The binder covers a face of the HPr family phosphocarrier protein from Marinococcus that is made mostly of β-strands, where exposed hydrophobic side chains lie among acidic ones. All structures and outcomes here are computed rather than measured, so the predicted effects on binding may be mistaken.

Target sequence: MKQHSVRINLEEGLQARNTTALVRHALGYDCDIMVGKEDRWVDGKSLMGMMNLHGRKHEWLTLVTDGKEEATAMDALTAFLTTASSPKTGYSGSS

Starting nanobody (VHH): QVQLQESGGGLVQAGGSLRLSCAASGNIFLVRITGWYRQAPGKEREFVAAIMGKSIIPYADSVKGRFTISRDNAKNTVYLQMNSLKPEDTAVYYCASSDGKYWGQGTQVTVSS

Predicted starting complex, target first:
Amino acid sequence: MKQHSVRINLEEGLQARNTTALVRHALGYDCDIMVGKEDRWVDGKSLMGMMNLHGRKHEWLTLVTDGKEEATAMDALTAFLTTASSPKTGYSGSS
Amino acid sequence: QVQLQESGGGLVQAGGSLRLSCAASGNIFLVRITGWYRQAPGKEREFVAAIMGKSIIPYADSVKGRFTISRDNAKNTVYLQMNSLKPEDTAVYYCASSDGKYWGQGTQVTVSS
Repeated sequence: MKQHSVRINLEEGLQARNTTALVRHALGYDCDIMVGKEDRWVDGKSLMGMMNLHGRKHEWLTLVTDGKEEATAMDALTAFLTTASSPKTGYSGSS
Repeated sequence: QVQLQESGGGLVQAGGSLRLSCAASGNIFLVRITGWYRQAPGKEREFVAAIMGKSIIPYADSVKGRFTISRDNAKNTVYLQMNSLKPEDTAVYYCASSDGKYWGQGTQVTVSS
């Protein structure tokens, strides 16, 4: 199990486009993914759940990954959330 | 609609133990992540523990090592085993969906010195 707190650096936060892209990444990993904000926890693979967090730029999220790909998932989701640019759905940019 | 029913609260002396139960009925998909929250008099409600499937979300620091969350999927029931209880654990304990949408009625836990 991996746990890491990240500060959202996405310019528009977790609005619908960013949240859809994040959940698509999460669905690709063989592990449980849980995302916490201010004592609320949602399934990181649930679009509805992630939308309901209402994550804004500069707010803190806690990521928990548990399973076969927990380390890879943690690294990928952390990189996504801390990217200064607004990532595009399905776009793989250089880090 | 989903209903959450807590049980197992009561009065216990410091150092004692209690086991809380949270039974879910109705549309259990609405409570995929089930957790425990507590509120002491004059304080804000705080997170205690939560579970998704078999994955345990990290405990609040104040209860780590003393409280254990578990789940019986056959009974749609989540448990909180509370050991080495302290007077500061006195609170109303709520079972909830961890997204904050669905709440039980609460069960009182009182720990006397």

Residues are numbered sequentially along each chain, not by an antibody scheme. At the start, binder I33, F47, I57 and S98 gather around target W41, while binder M52, S55 and I57 cover target M34. Binder R32 forms a salt bridge with target D43, and binder S55 hydrogen-bonds to target D32 and D66.

Each step makes substitutions in the incumbent, the best binder so far, and is compared with it. They are carried forward only when the variant becomes the new incumbent.

## Step 1

Does K54R + I56L + S98G give stronger predicted binding than the starting design? Yes, and this variant becomes the incumbent.

In CDR3, G98 keeps the backbone hydrogen bond to target W41 but gives up serine's packing against it. In CDR2, position 54 has no lasting contact either way, and position 56 still only grazes target M1. These contacts do not explain the gain.

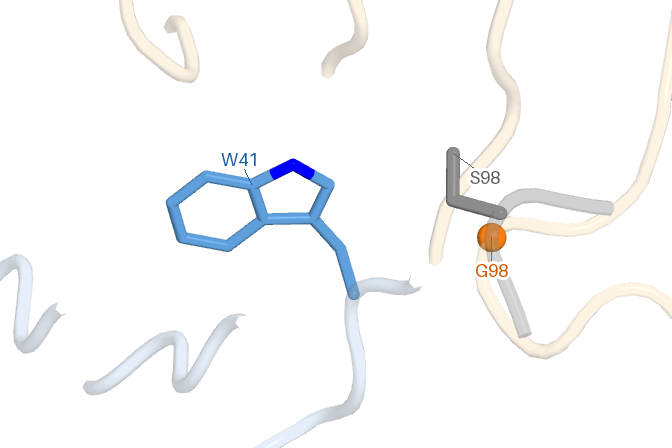
S98G beside target W41, with the old side chain gray, the new one orange and target residues blue. Each close-up shows one of several predicted models, with close polar atoms joined by dashes; the text follows the consensus of the predictions, so the two can differ.

## Step 2

Is the R32S + I33V + P58L variant predicted to bind worse than the incumbent? Yes, worse.

Serine at CDR1 position 32 cannot replace arginine's salt bridge to target D43, and binder S55 loses its hydrogen bond to target D32. Binder V33 and L58 both reach target M34, but the added hydrophobic contact apparently does not repay the polar losses.

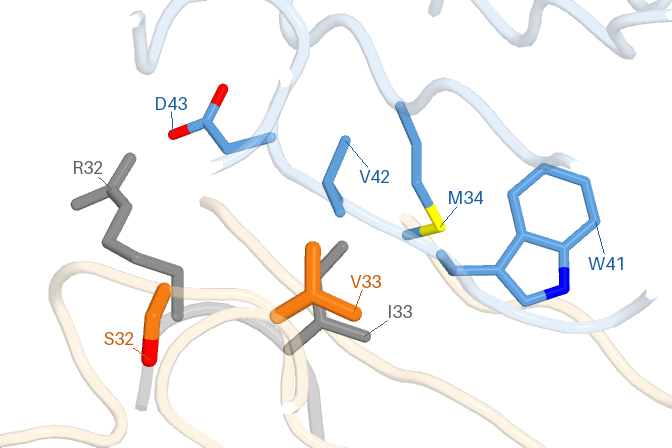
I33V and R32S with target M34, W41, V42 and D43.

## Step 3

Is M52G + K101E likely to hurt the interaction? Yes, the predicted damage is large.

Binder M52 lies across target D32, M34 and D43, whereas glycine, with no side chain, only brushes M34. The binder shifts and its S55 lets go of target D32 and M34. CDR3 position 101 makes no stable contact before or after, so the lost methionine is the likelier cause, though extra negative charge near an acidic face could contribute.

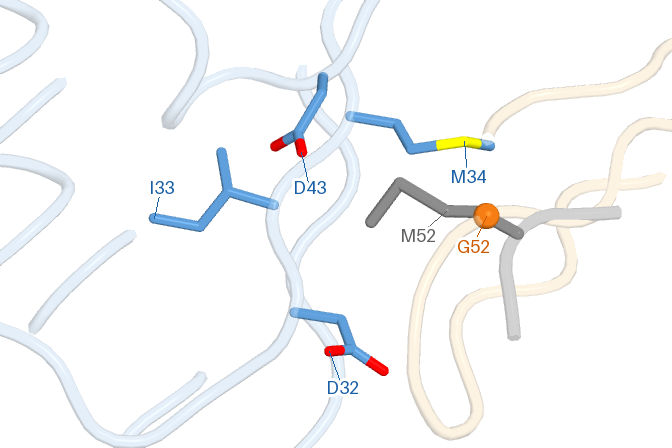
M52G with target D32, I33, M34 and D43.

## Step 4

How does R32K + S55H + I57Y change predicted binding? It erodes it severely.

Binder K32 preserves the salt bridge to target D43. In CDR2, however, H55 loses serine's hydrogen bonds to target D32 and D66, and Y57 loses isoleucine's packing on target M34 and W41. The rings may be too bulky to settle where the smaller side chains sit.

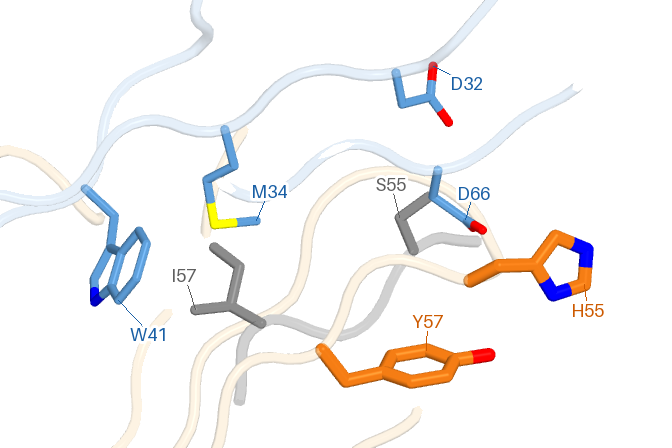
S55H and I57Y with target D32, M34, W41 and D66.

## Step 5

Would I33V + M52A be a step backward? Yes, predicted binding worsens greatly.

Both substitutions shorten hydrophobic side chains: binder I33 rests on target W41 and V42, and binder M52 on target D32, M34 and D43. The variant cannot be placed reliably on the target, so lost packing is only a plausible explanation.

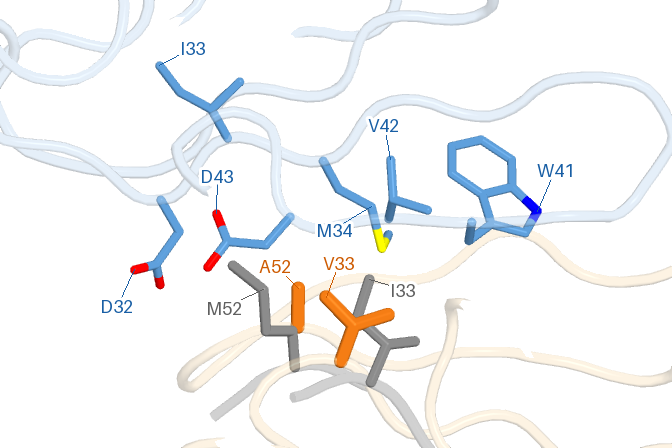
I33V and M52A with target D32, I33, M34, W41, V42 and D43.

## Step 6

What happens to predicted binding with R32I + M52T + P58R? It falls steeply.

The substitutions remove the charge that pairs with target D43, shorten the side chain covering target M34, and put a long, charged arginine where proline meets target Q3 and V64. No dependable binding arrangement emerges, and the blame cannot be divided.

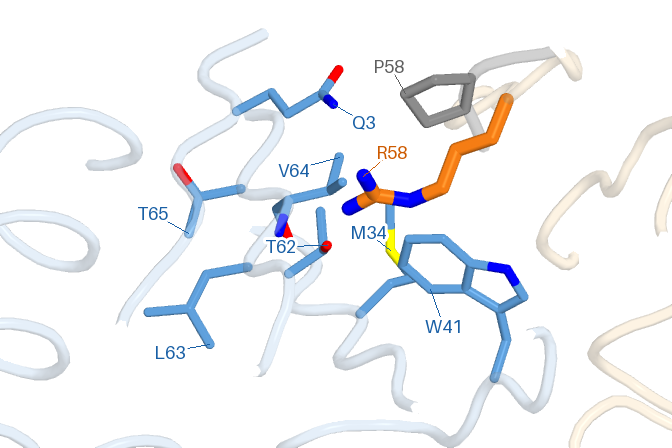
P58R, with the variant laid onto the earlier design's pose, near target Q3, M34, W41, V64 and their neighbors.

## Step 7

Does I33V + K101E strengthen predicted binding? No, it weakens it.

Binder V33 keeps isoleucine's contacts with target W41 and V42 and adds D43, while binder E101 only skims target N52. The clearer loss is in CDR2, where S55 stops packing against target D32, M34 and D66. That may matter more than the new contacts binder L56 makes with target M34 and V64.

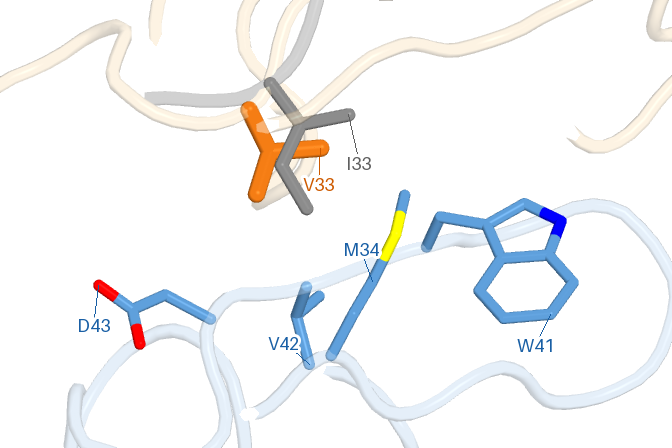
I33V with target M34, W41, V42 and D43.

## Step 8

Is the R32G + M52G + I57T variant expected to bind worse? Yes, far worse.

The binder loses the arginine paired with target D43 and both the methionine and the isoleucine that cover target M34. No trustworthy complex is predicted, probably because so much of this interface is stripped away at once.

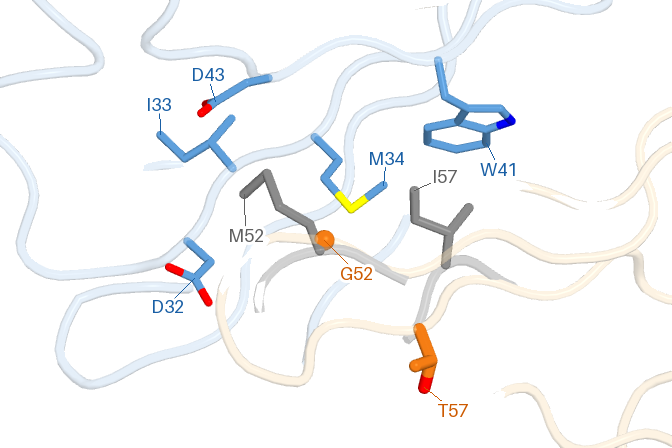
M52G and I57T with target D32, I33, M34, W41 and D43.

## Step 9

Is G53N + P58L + G100L likely to hurt the interaction? No, it is predicted to help, and the variant becomes the incumbent.

The binder settles into a different position. In CDR3, L100 packs against target R40 and V42, where glycine made no lasting contact. In CDR2, L58 lies on target W41 in place of proline's Q3 and V64, and N53 lightly touches target D32. Framework Y37 and F47 gain hydrogen bonds with target W41 and D39, respectively.

Binder R32 loses its salt bridge, binder I33 leaves target W41 and V42, and binder E46 comes close to the like-charged target D39. The new hydrophobic packing plausibly outweighs these costs, though no one substitution can take the credit.

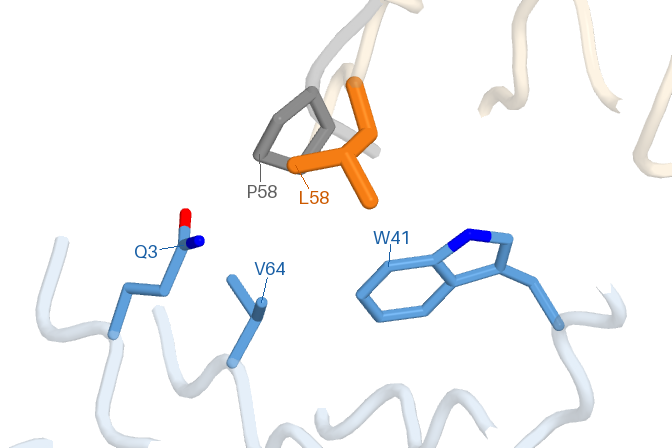
P58L, with the old binder laid onto the new pose, near target Q3, W41 and V64.

## Step 10

How does I33V + M52G change predicted binding? It boosts it, giving a new incumbent.

Binder V33 packs on target M34 and D43, where isoleucine had no stable contact. G52 gives up methionine's packing, but binder N53 gains a backbone hydrogen bond with target D32 and binder L58 reaches target M34.

Both substitutions appeared in losing variants before the binder shifted. In the new arrangement, removing methionine may let CDR2 lie closer to the target while other residues take over M34.

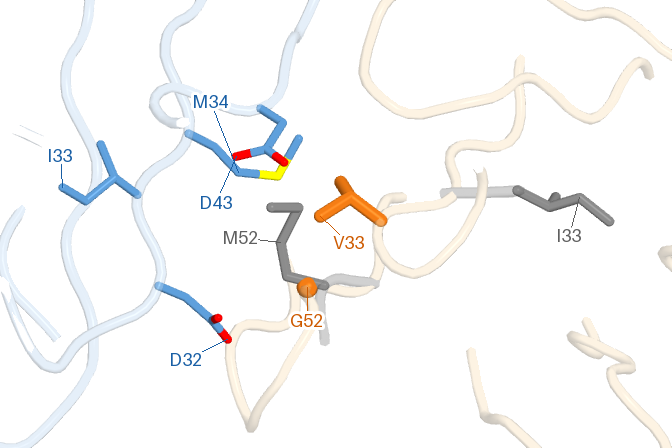
M52G and I33V with target D32, I33, M34 and D43.

## Step 11

Would G52A + N53G + L58P be a step backward? Yes, predicted binding worsens sharply.

Binder A52 gains contact with target M34, but G53 loses the backbone hydrogen bond to target D32, and P58 does not reach target V64 as leucine does. Binder R54 and F47 lose hydrogen bonds to target D30 and D39, respectively. CDR2 seems less well seated, and the return of binder R32's salt bridge does not rescue it.

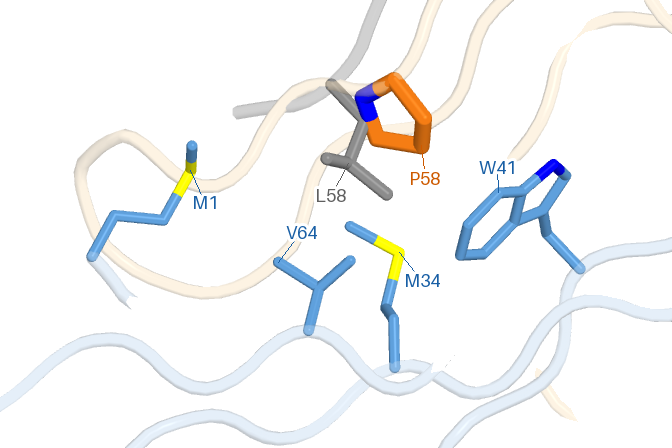
L58P with target M1, M34, W41 and V64.

## Step 12

What happens to predicted binding with G52R + L100V? It drops a long way.

Binder R52 looks well matched, forming salt bridges with target D32 and D43. Yet the binder shifts, its A50 leaves target M34, and the shorter V100 loses leucine's hold on target R40 and V42. Arginine's bulk may displace the binder, valine may lack reach, or both.

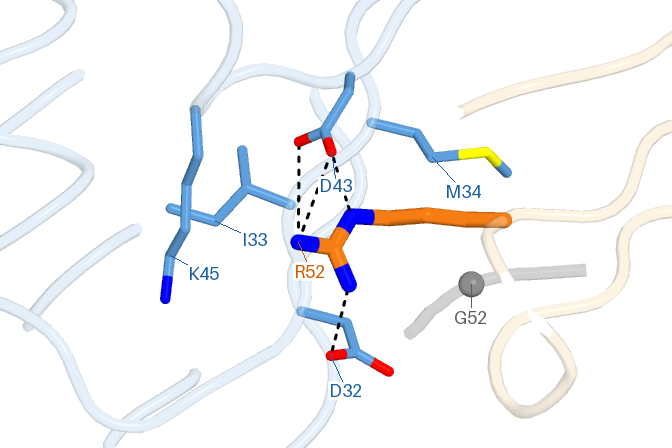
G52R with target D32, I33, M34, D43 and K45.

## Step 13

Does F29I + N53G + I57T strengthen predicted binding? No, it about matches the incumbent, which stays.

Binder position 29 has no lasting contact either way, and position 57 loses only a glancing touch on target M1. Binder G53 keeps the backbone hydrogen bond with target D32, which needs no side chain. This suggests that N53G alone does not account for the loss in step 11.

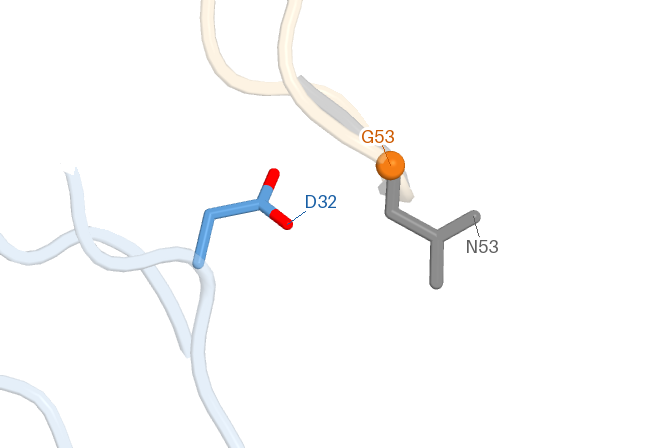
N53G beside target D32.

## Step 14

Is the R54Y + I57Y + L58I variant predicted to bind worse? Yes, by a wide margin.

In the incumbent, binder R54 lies along target D30, C31 and D32 and forms a salt bridge with D30. Tyrosine keeps the packing and can hydrogen-bond to D30, but has no charge to pair with it. Binder S55 and L56 also lose backbone hydrogen bonds with target D32.

Binder I58 retains leucine's partners and Y57 makes no stable contact, so the weakened polar network is the likeliest cause.

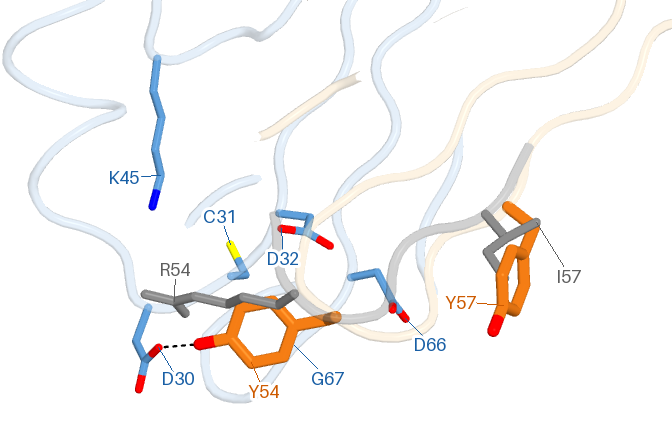
R54Y and I57Y with target D30, C31, D32, K45, D66 and G67.

## Step 15

Is A50G + R54K + D99P likely to hurt the interaction? Yes, it is predicted to hurt badly.

Glycine removes the methyl group that binder A50 rests on target M34, and lysine offers target D30 fewer hydrogen-bond donors than arginine. In CDR3, proline constrains the backbone where D99 meets target M48 and hydrogen-bonds with target N52. Any of these could matter, but the variant has no reliable placement to examine.

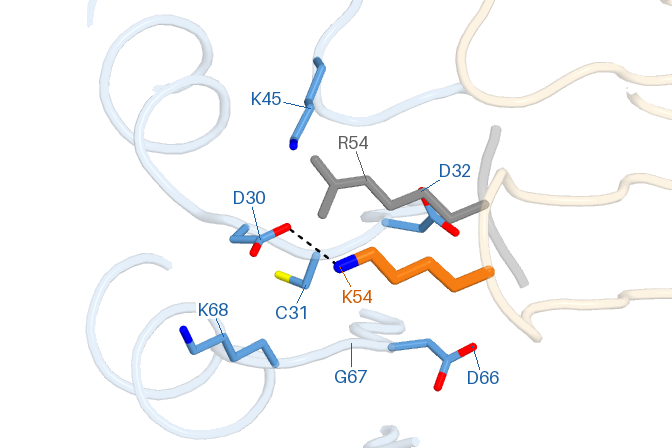
R54K with target D30, C31, D32, K45, D66, G67 and K68.

## Step 16

How does V33M + R54K + L56F change predicted binding? It erodes it heavily.

Binder K54 keeps the salt bridge to target D30 but loses arginine's packing and hydrogen bonds. Binder F56 still covers target M34 and V64, yet lacks leucine's backbone hydrogen bonds with target D32 and D66, and binder S55 loses its bonds to the same pair. Binder M33 adds target V42, apparently too little to offset a loosened CDR2.

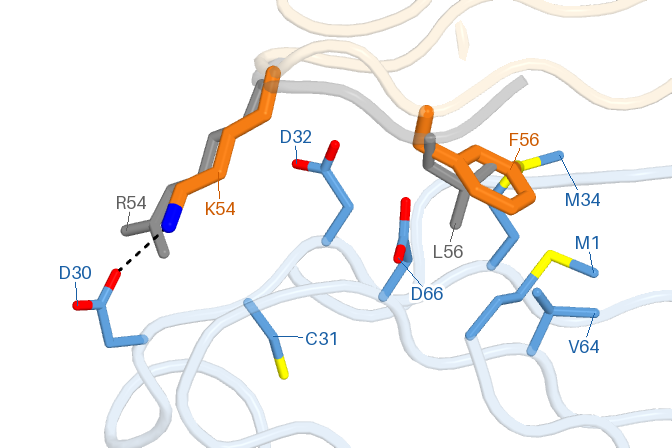
L56F and R54K with target M1, D30, C31, D32, M34, V64 and D66.

## Step 17

Would R54K + G98T + L100D be a step backward? Yes, predicted binding worsens.

The binder shifts, and its K54 leaves target D30 to hover near D66 and G67. Binder D100, short and charged, loses leucine's packing on target R40 and V42. Binder T98 packs on target M34 and D43 and hydrogen-bonds to D43, but binder V33 loses both partners. The losses at positions 54 and 100 probably dominate.

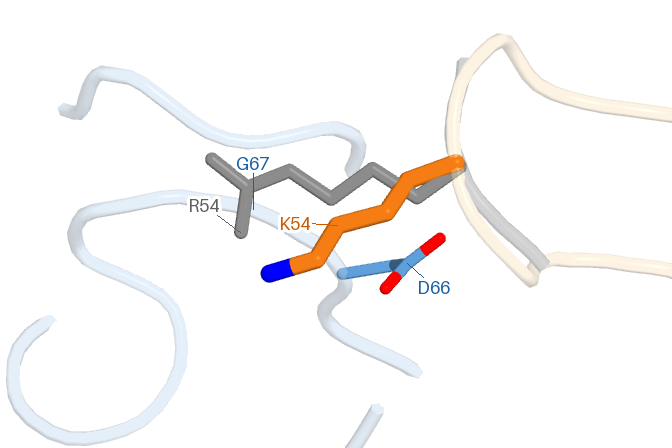
R54K, with the old binder laid onto the new pose, near target D66 and G67.

## What this target wants

The best design is the incumbent from step 10, carrying I33V + M52G + G53N + K54R + I56L + P58L + S98G + G100L. It is predicted to bind far better than the start, with a confidently modelled interface.

Final sequence: QVQLQESGGGLVQAGGSLRLSCAASGNIFLVRVTGWYRQAPGKEREFVAAIGNRSLILYADSVKGRFTISRDNAKNTVYLQMNSLKPEDTAVYYCASGDLKYWGQGTQVTVSS

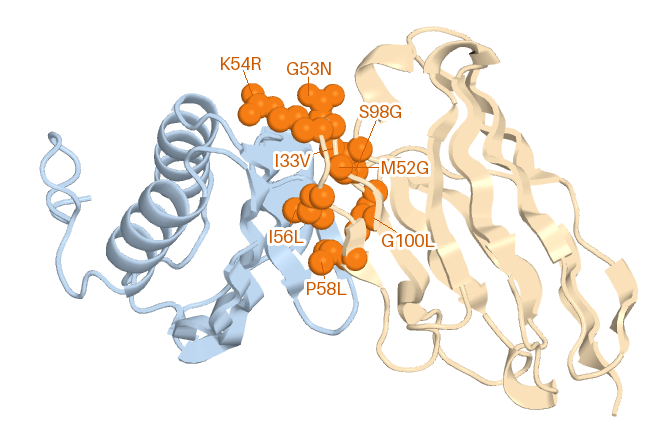
The whole final complex, with the target pale blue, the binder pale orange and side chains that differ from the start as orange spheres.

The predictions favor hydrophobic cover for target M34, W41 and V64, supplied by binder V33, F47, A50, L56 and L58. They also favor leucine at binder position 100, reaching target R40 and V42, which neither valine nor aspartate does. Binder G98 adds a backbone hydrogen bond to target D43.

Along the acidic edge, they favor a closely fitted CDR2: glycine at 52, arginine at 54 against target D30, and S55 and L56 hydrogen-bonding with target D32 and D66. Binder positions 29, 53 and 57 appear more tolerant.

In this arrangement, the predictions argue against adding a side chain at binder position 52, replacing R54 even with lysine, placing a ring at 56, or putting proline at 58 or 99. Each was tried alongside other substitutions, so these preferences are inferences. Extra salt bridges to target D43 do not appear to compensate for disturbing CDR2's fit.